The target is the SUKH-4 immunity protein from Actinomycetes.

Target sequence: MPLDEQQTWALLRELDEPGHWEVPHDFDGPAARARFERLAERLERLFDCSCEVDRHVQDASHLGRIVIPADATAALDQVTVTVSNFGGLVAVTLGNPGSYDEDEEREFFPASVRRRLEDELEALGYLPVSEHPLWTKYTGISGFDALYPPDRPPSWWDRFFDYL

Starting nanobody, numbered sequentially along the chain: QVQLVETGGGLVQAGGSLRLSCATSGFTFSNDRMGWYRQAPGKERELVASINSNGLTLYADSVKGRFTISRDNAKNTISLEMNSLKPDDTAVYYCNIRSRGPGLRGNWGQGTQVTVSS

Predicted structure:
């Protein structure tokens, strides 16, 4: 089960380190990459597919993305798995991140497929989180918002799951 | 570089029809959910229709039954056929990828003006 919204907010605020916007201060790059590669292999086996894997990500708060093609699941679009550099956080989205609102996701992304995918994530020690509350304006105290123009403030999604 | 060019707007009497077209370049078109948006003076831009790569369409209640979105992946275009137009449909119309993130949210075209007179 993914964290509920209150648990998600508490964790995000705890992970929001000043001055460490790409990776946490104690980031173990080789270990993080090894776990990500294991995830990609498990998802390809689970769905019997060749997933598109973006593993060369720089200047970002996320480590990589895995795209499960639509014809490998019962979902009506591709499924995207975005792995954060922080806290073992992972977001599972219908389509590219931000493509569907919560009601549309509920209608078009089968709960059973999401549950099977999240079970694999949890088995590897990842923490699945919902994308939907993260699209709100970043309100943390780390100074992350100073990286952005005042008329284009970042979201919490930008803080943990996207390019800087 | 992402480019979005909207065409097909104009002045039309209430009850009339228009067909908008959007030419896109500079990004992978075939995998993205695309949308038509509109912005009336003094209002926020709102999504009116969207279509995914497999042709699944979704519409705002205010245009449902009157507007039809379509896409041609080979030509990298999306279209909006607007029928039974009302004065309340008056707005600048824009196309874009449907996304809430920082991806294309800053890459809007000029839009195309639709004016519906009573």

All structures and binding changes described here are computed predictions, not laboratory measurements.

## Round 1: G103S

Introduced into the binder, G103S gives a predicted affinity that is greatly improved. Neither glycine nor serine makes a steady target contact from this CDR3 position. Elsewhere, binder N52 now packs against target D77, and binder R100 gains a salt bridge to target E131 and a hydrogen bond to the target's Y100 backbone. The benefit seems indirect, perhaps because replacing a flexible glycine helps the loop settle. G103S is carried forward.

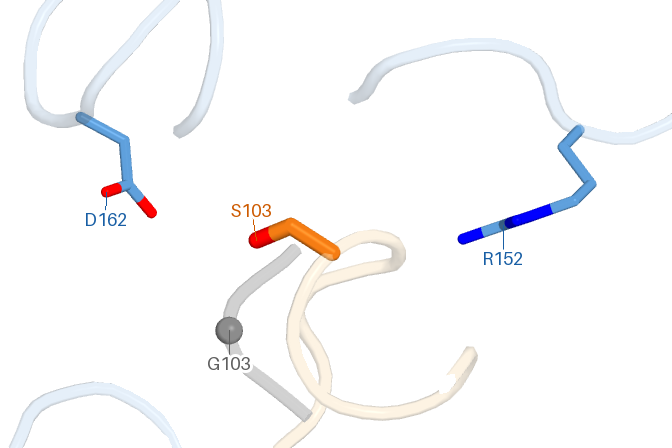
G103S near target R152 and D162, with the old binder laid onto the new pose, the old side chain in gray, the new one in orange and target residues in blue. These views use one predicted model apiece and draw its polar contacts as dashes; the description keeps to bonds found in a majority of the models.

## Round 2: N31K

The N31K variant probably binds the target worse than the running best. The binder's asparagine only grazes target Q78 and N96, whereas lysine forms a salt bridge with target E52. Meanwhile, binder L58 loses its packing against target Y100. The new charge pair may be too peripheral to offset that loss, and N31 stays.

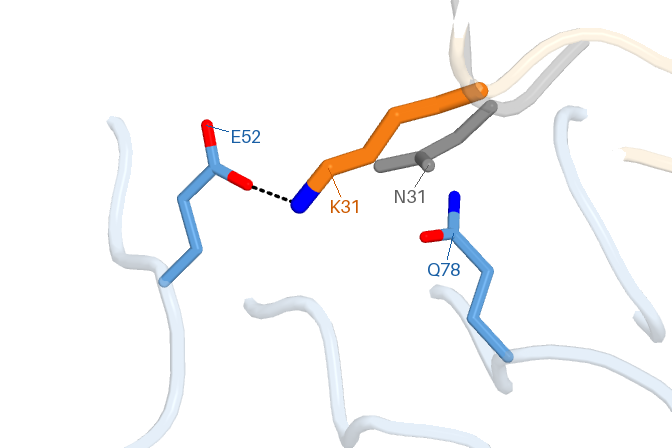
N31K with target E52 and Q78.

## Round 3: R98V

Our model suggests that R98V enhances recognition of the target. In CDR3, the arginine forms a salt bridge with target E104, packs on target S99 and hydrogen-bonds to its backbone. Valine instead bonds to target S99 through its own backbone.

Binder R33 takes over both the E104 salt bridge and the bond to the S99 backbone, giving up its hydrogen bond to target Y100. A hydrogen bond to target D77 passes from binder N52 to S53, and binder L58 loses contact with target Y100. Two arginines may have been competing for one site, which the smaller valine leaves to R33. R98V joins G103S in the running best.

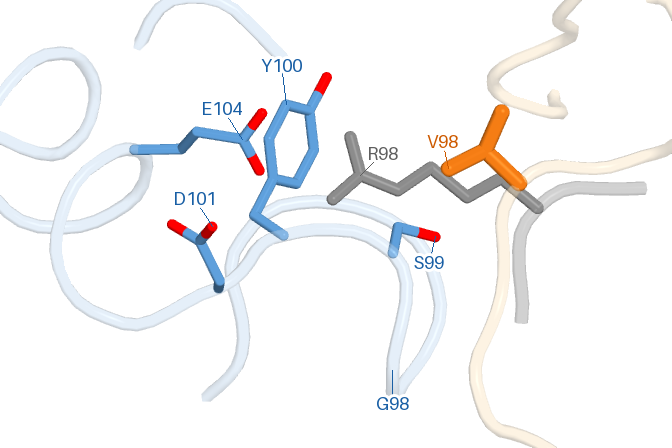
R98V with target G98, S99, Y100, D101 and E104.

## Round 4: D32N

Basically, D32N leaves predicted binding where it is. Aspartate and asparagine both hydrogen-bond to target N96 from CDR1, so the negative charge appears unnecessary. Binder R105 loses a hydrogen bond to the target's P153 backbone at no evident cost. The running best keeps D32.

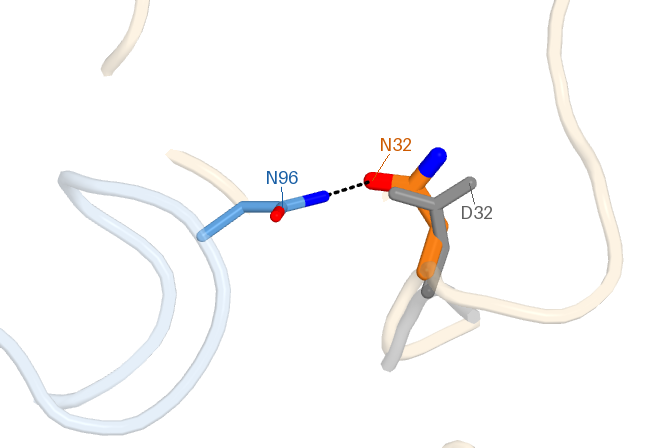
D32N with target N96.

## Round 5: P102N

In terms of predicted binding, P102N is neither a gain nor a loss relative to the running best. The CDR3 proline packs against target D158, while asparagine finds no lasting partner. Neither that contact nor the rigid ring seems essential, but with nothing gained, P102 remains.

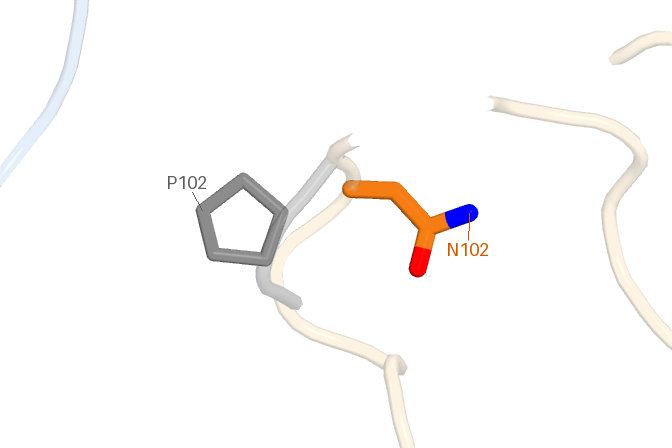
P102N, with the old binder laid onto the new pose and no target residue close enough to be drawn.

## Round 6: G101T

With G101T in the binder, the predicted affinity is conserved. This CDR3 glycine only brushes target W135, whereas threonine packs against it and hydrogen-bonds to target D162. Binder S103 also bonds to D162, and binder L104 packs on target N96.

In exchange, binder R100 loses its hydrogen bond to target H132, binder P102 leaves target D158, and binder R105 lets go of the target's P153 backbone. Gains and losses appear to cancel, and the substitution is not kept.

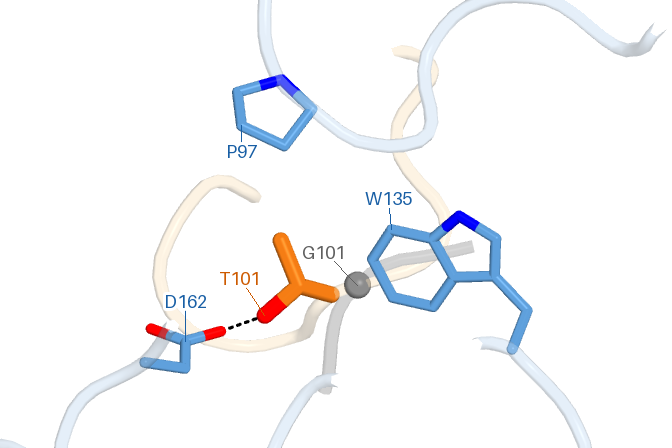
G101T with target P97, W135 and D162.

## Round 7: G101S

The G101S variant probably binds the target better. Like threonine, serine turns a glancing contact with target W135 into packing and hydrogen-bonds to target D162. Binder S103 again bonds to D162, and binder L104 now rests on target P97. Binder R33 stops packing on target S99, and the hydrogen bonds from binder S53 to target D77 and binder R100 to target H132 disappear.

Hydroxyls are good donors for an aspartate. Serine supplies one without threonine's methyl group, which may explain why it spares the contacts of binder P102 and R105. The running best becomes G103S+R98V+G101S.

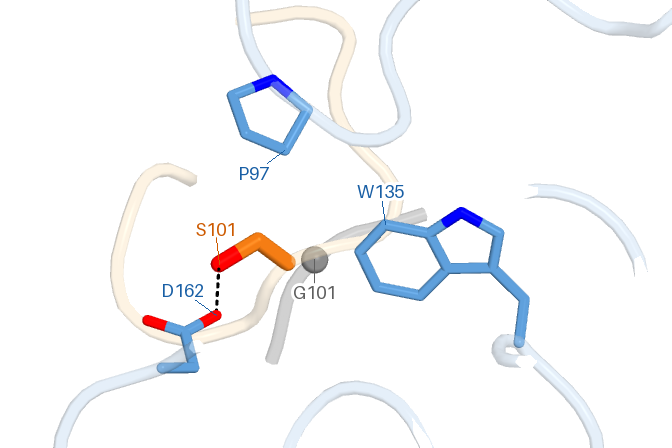
G101S with target P97, W135 and D162.

## Round 8: N31I

Our model suggests that N31I has little effect on recognition of the target. In CDR1, asparagine lightly touches target D77 and Q78, and isoleucine lightly touches only Q78. A hydrophobic side chain seems to find little to bury itself against here, so N31 is retained.

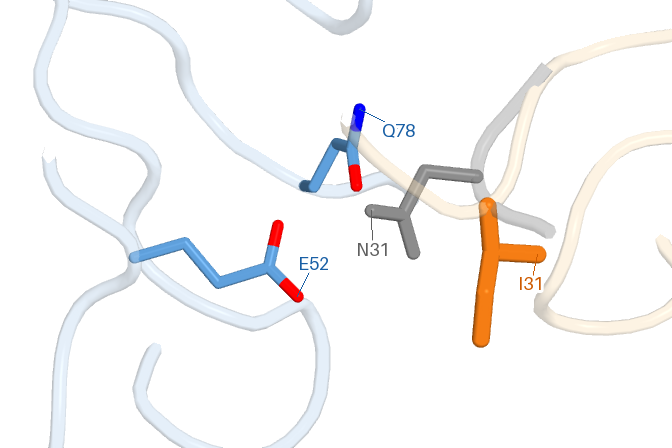
N31I with target E52 and Q78.

## Round 9: S99M

Basically, S99M pushes predicted binding sharply downward. The binder's CDR3 serine hydrogen-bonds to the backbone of target P97, while methionine merely skims target G98, and the pose shifts. Three neighboring hydrogen bonds go as well: binder V98 to target S99, binder R100 to the target's Y100 backbone, and binder S101 to target D162.

New contacts from binder S53 to target D77 and binder L56 to target L76 do not compensate. The small serine probably holds CDR3 against the target's loop in a way that a long nonpolar chain cannot, and it stays.

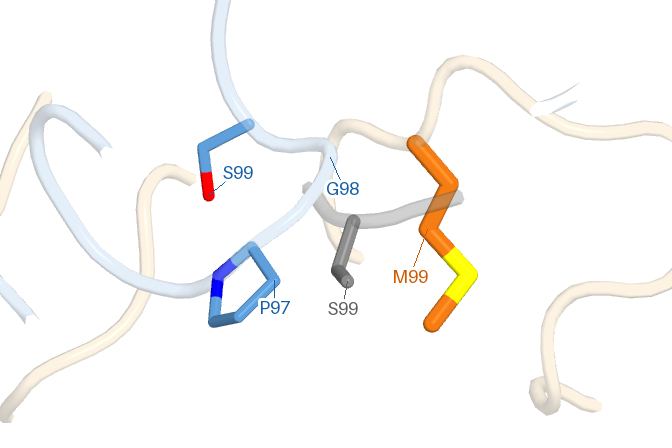
Binder S99M with target P97, G98 and S99.

## Round 10: L58T

In terms of predicted binding, L58T is about level with the running best. The CDR2 leucine packs against target E104 and F108, both in helical structure. Threonine keeps only F108, while binder L56 picks up target L76. Contact with the aromatic ring may be what matters most at this position. L58 remains.

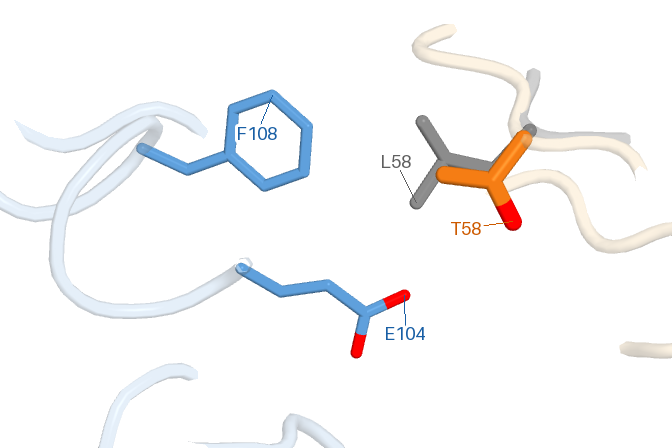
L58T with target E104 and F108.

## Round 11: R100W

Introduced into the binder, R100W gives a predicted affinity that is severely compromised. Both residues pack on target G98 and W135 and make a backbone-to-backbone hydrogen bond with G98. Tryptophan adds packing on target D101 but lacks the arginine's hydrogen bond to the target's Y100 backbone.

That one bond may not explain so large a drop. A flexible, positive side chain probably also suits the nearby acidic target residues D101 and E131 better than a rigid ring does. Binder R100 is kept.

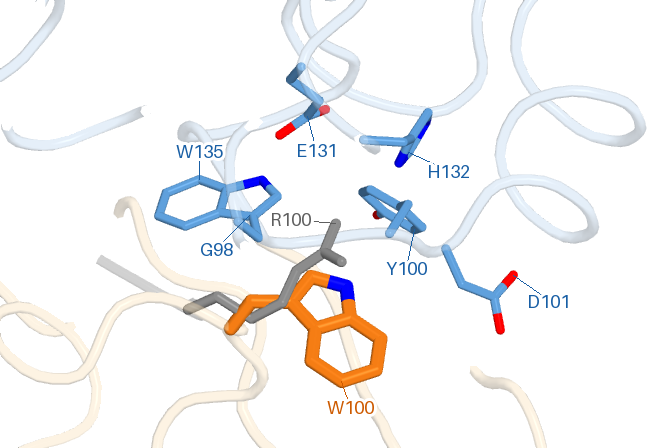
R100W with target G98, Y100, D101, E131, H132 and W135.

## Round 12: S99I

The S99I variant probably binds the target far worse. Isoleucine packs on target G98 but cannot reproduce the serine's hydrogen bond to the target's P97 backbone. Binder V98 loses its backbone bond to target S99, and binder S101 and S103 both release target D162.

Binder L56 gains packing on target L76 and binder R100 bonds to target H132, without rescuing the design. As with methionine, a larger nonpolar residue appears to disturb the surrounding CDR3 bonds. The running best is unchanged.

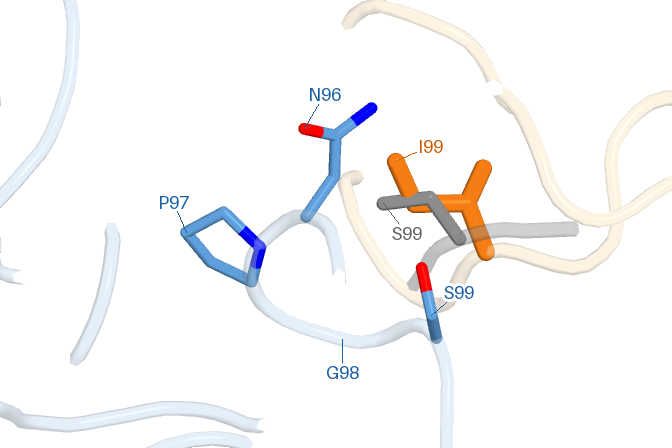
Binder S99I with target N96, P97, G98 and S99.

## Round 13: N31D

Our model suggests that N31D does not noticeably affect recognition of the target. The asparagine's faint contacts with target D77 and Q78 give way to an aspartate close to the like-charged target E52. Any repulsion seems mild. Since lysine pairs with E52 and fares worse, simple charge matching does not explain this position. N31 stays.

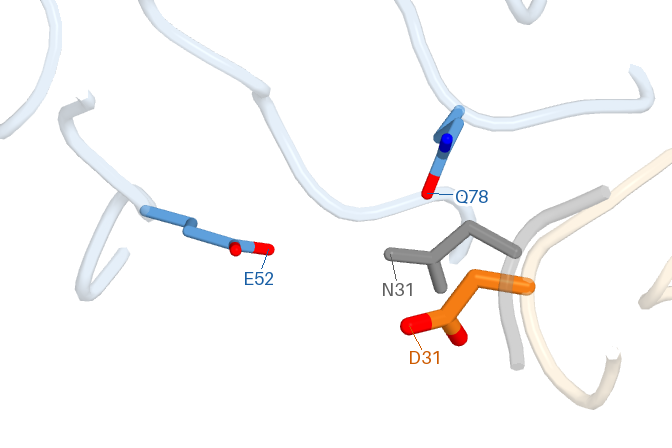
N31D with target E52 and Q78.

## Round 14: N52L

Basically, N52L pushes predicted binding downward. The CDR2 asparagine hydrogen-bonds to target Y100 and the target's L76 backbone, and packs on target D77. Leucine is similar in size but has no polar group, and only packs on L76.

Binder L56 also moves from target F108 to L76, and binder L58 loses target E104. The amide probably positions CDR2 through its two hydrogen bonds, and N52 is retained.

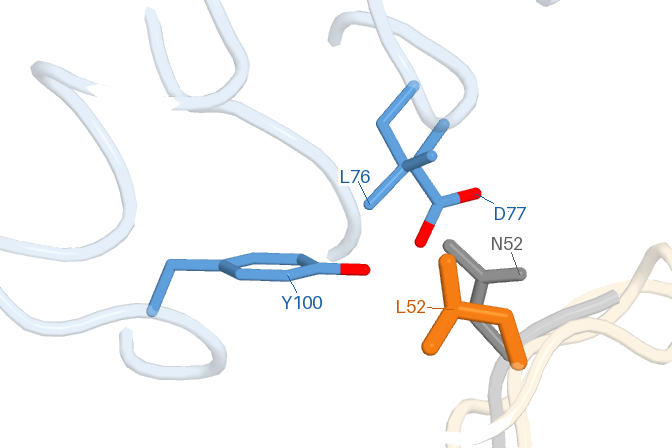
N52L with target L76, D77 and Y100.

## Round 15: D32G

In terms of predicted binding, D32G is neither a step forward nor a step back. Removing the binder's side chain reduces the hydrogen bond with target N96 to a slight touch. Together with D32N, this suggests that neither the charge nor the bond contributes much. The running best keeps D32.

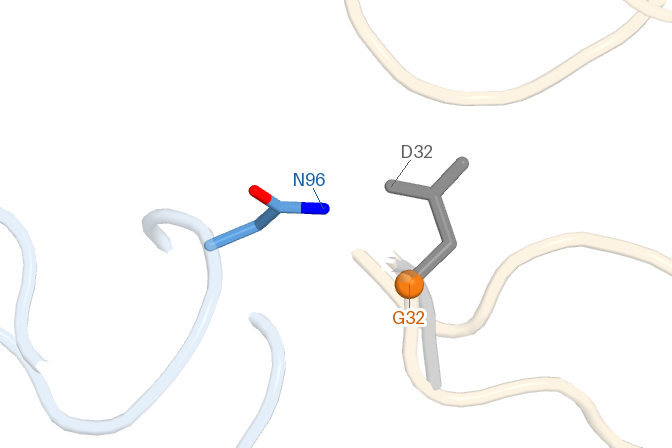
D32G with target N96.

## Round 16: L58H

With L58H in the binder, the predicted affinity is compromised. Leucine packs on target E104 and F108, whereas histidine hardly reaches E104 and loses F108. Binder L56 gains target L76, as it does with L58T. Threonine keeps F108 and is tolerated, so losing the phenylalanine contact is the likeliest cause. L58 stays.

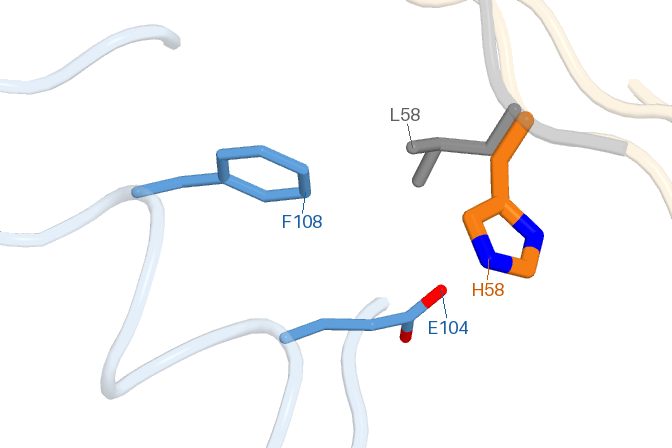
L58H with target E104 and F108.

## Round 17: R33Y

The R33Y variant probably binds the target worse. The CDR1 arginine forms a salt bridge with target E104, hydrogen-bonds to the target's S99 backbone and packs on target Y100. Tyrosine packs on both S99 and Y100 but makes neither polar contact, and a new hydrogen bond from binder S53 to target D77 does not make up the difference. With valine at binder position 98, E104 likely depends on R33 for a positive partner. R33 is kept.

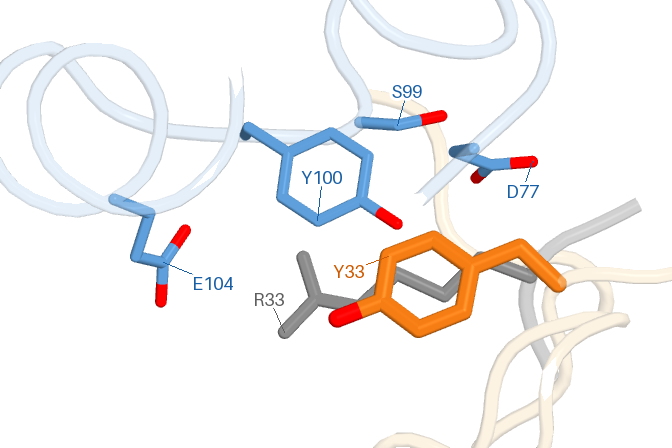
R33Y with target D77, S99, Y100 and E104.

## Round 18: S99E

Our model suggests that S99E strongly hinders recognition of the target. Glutamate loses the serine's hydrogen bond to the target's P97 backbone and makes only glancing contacts with target P97, G98 and S99. Binder R100 gains a bond to target H132 but stops packing on G98, binder S103 releases target D162, and binder L104 leaves P97.

Methionine, isoleucine and glutamate are all larger than serine and all lack its hydroxyl, so size, the missing bond or both could be responsible. Binder S99 stays.

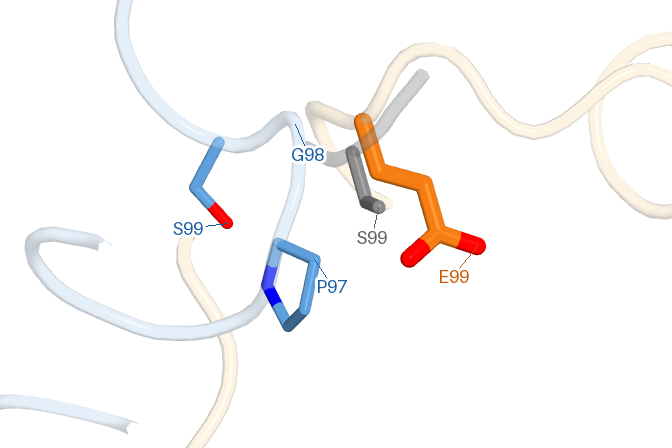
Binder S99E with target P97, G98 and S99.

## The resulting design

The overall best is G103S+R98V+G101S. It is predicted to bind far better than the starting nanobody, and its interface is modelled with confidence.

Final sequence: QVQLVETGGGLVQAGGSLRLSCATSGFTFSNDRMGWYRQAPGKERELVASINSNGLTLYADSVKGRFTISRDNAKNTISLEMNSLKPDDTAVYYCNIVSRSPSLRGNWGQGTQVTVSS

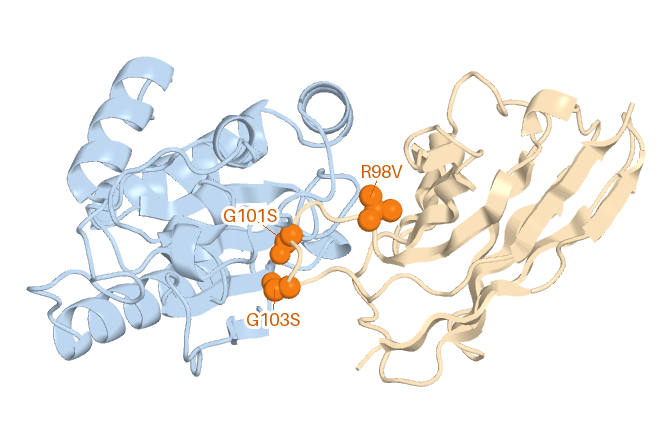
The whole final complex, with the target in pale blue, the binder in pale orange and the side chains that differ from the start as orange spheres.

## What this target wants

The predictions favor a CDR3 fitted closely to the target's loop from N96 to Y100. In the binder, that means a compact valine at 98, a serine at 99 bonded to the target's P97 backbone, and an arginine at 100 lying against target G98 and W135. Serines at binder positions 101 and 103 both end up bonded to target D162, although the gain at 103 appears before that bond does.

Outside CDR3, the predictions favor binder R33 as the partner of target E104, the amide of binder N52 for target L76 and Y100, and a residue at 58 that packs on target F108, such as leucine or threonine. Binder positions 32 and 102 tolerate the substitutions tried, and 31 accepts isoleucine or aspartate.

The largest predicted penalties come from larger side chains at binder position 99 and tryptophan at 100. Tyrosine at 33, leucine at 52, histidine at 58 and lysine at 31 are also best avoided. In these models, extra packing does not repay the loss of the central polar contacts.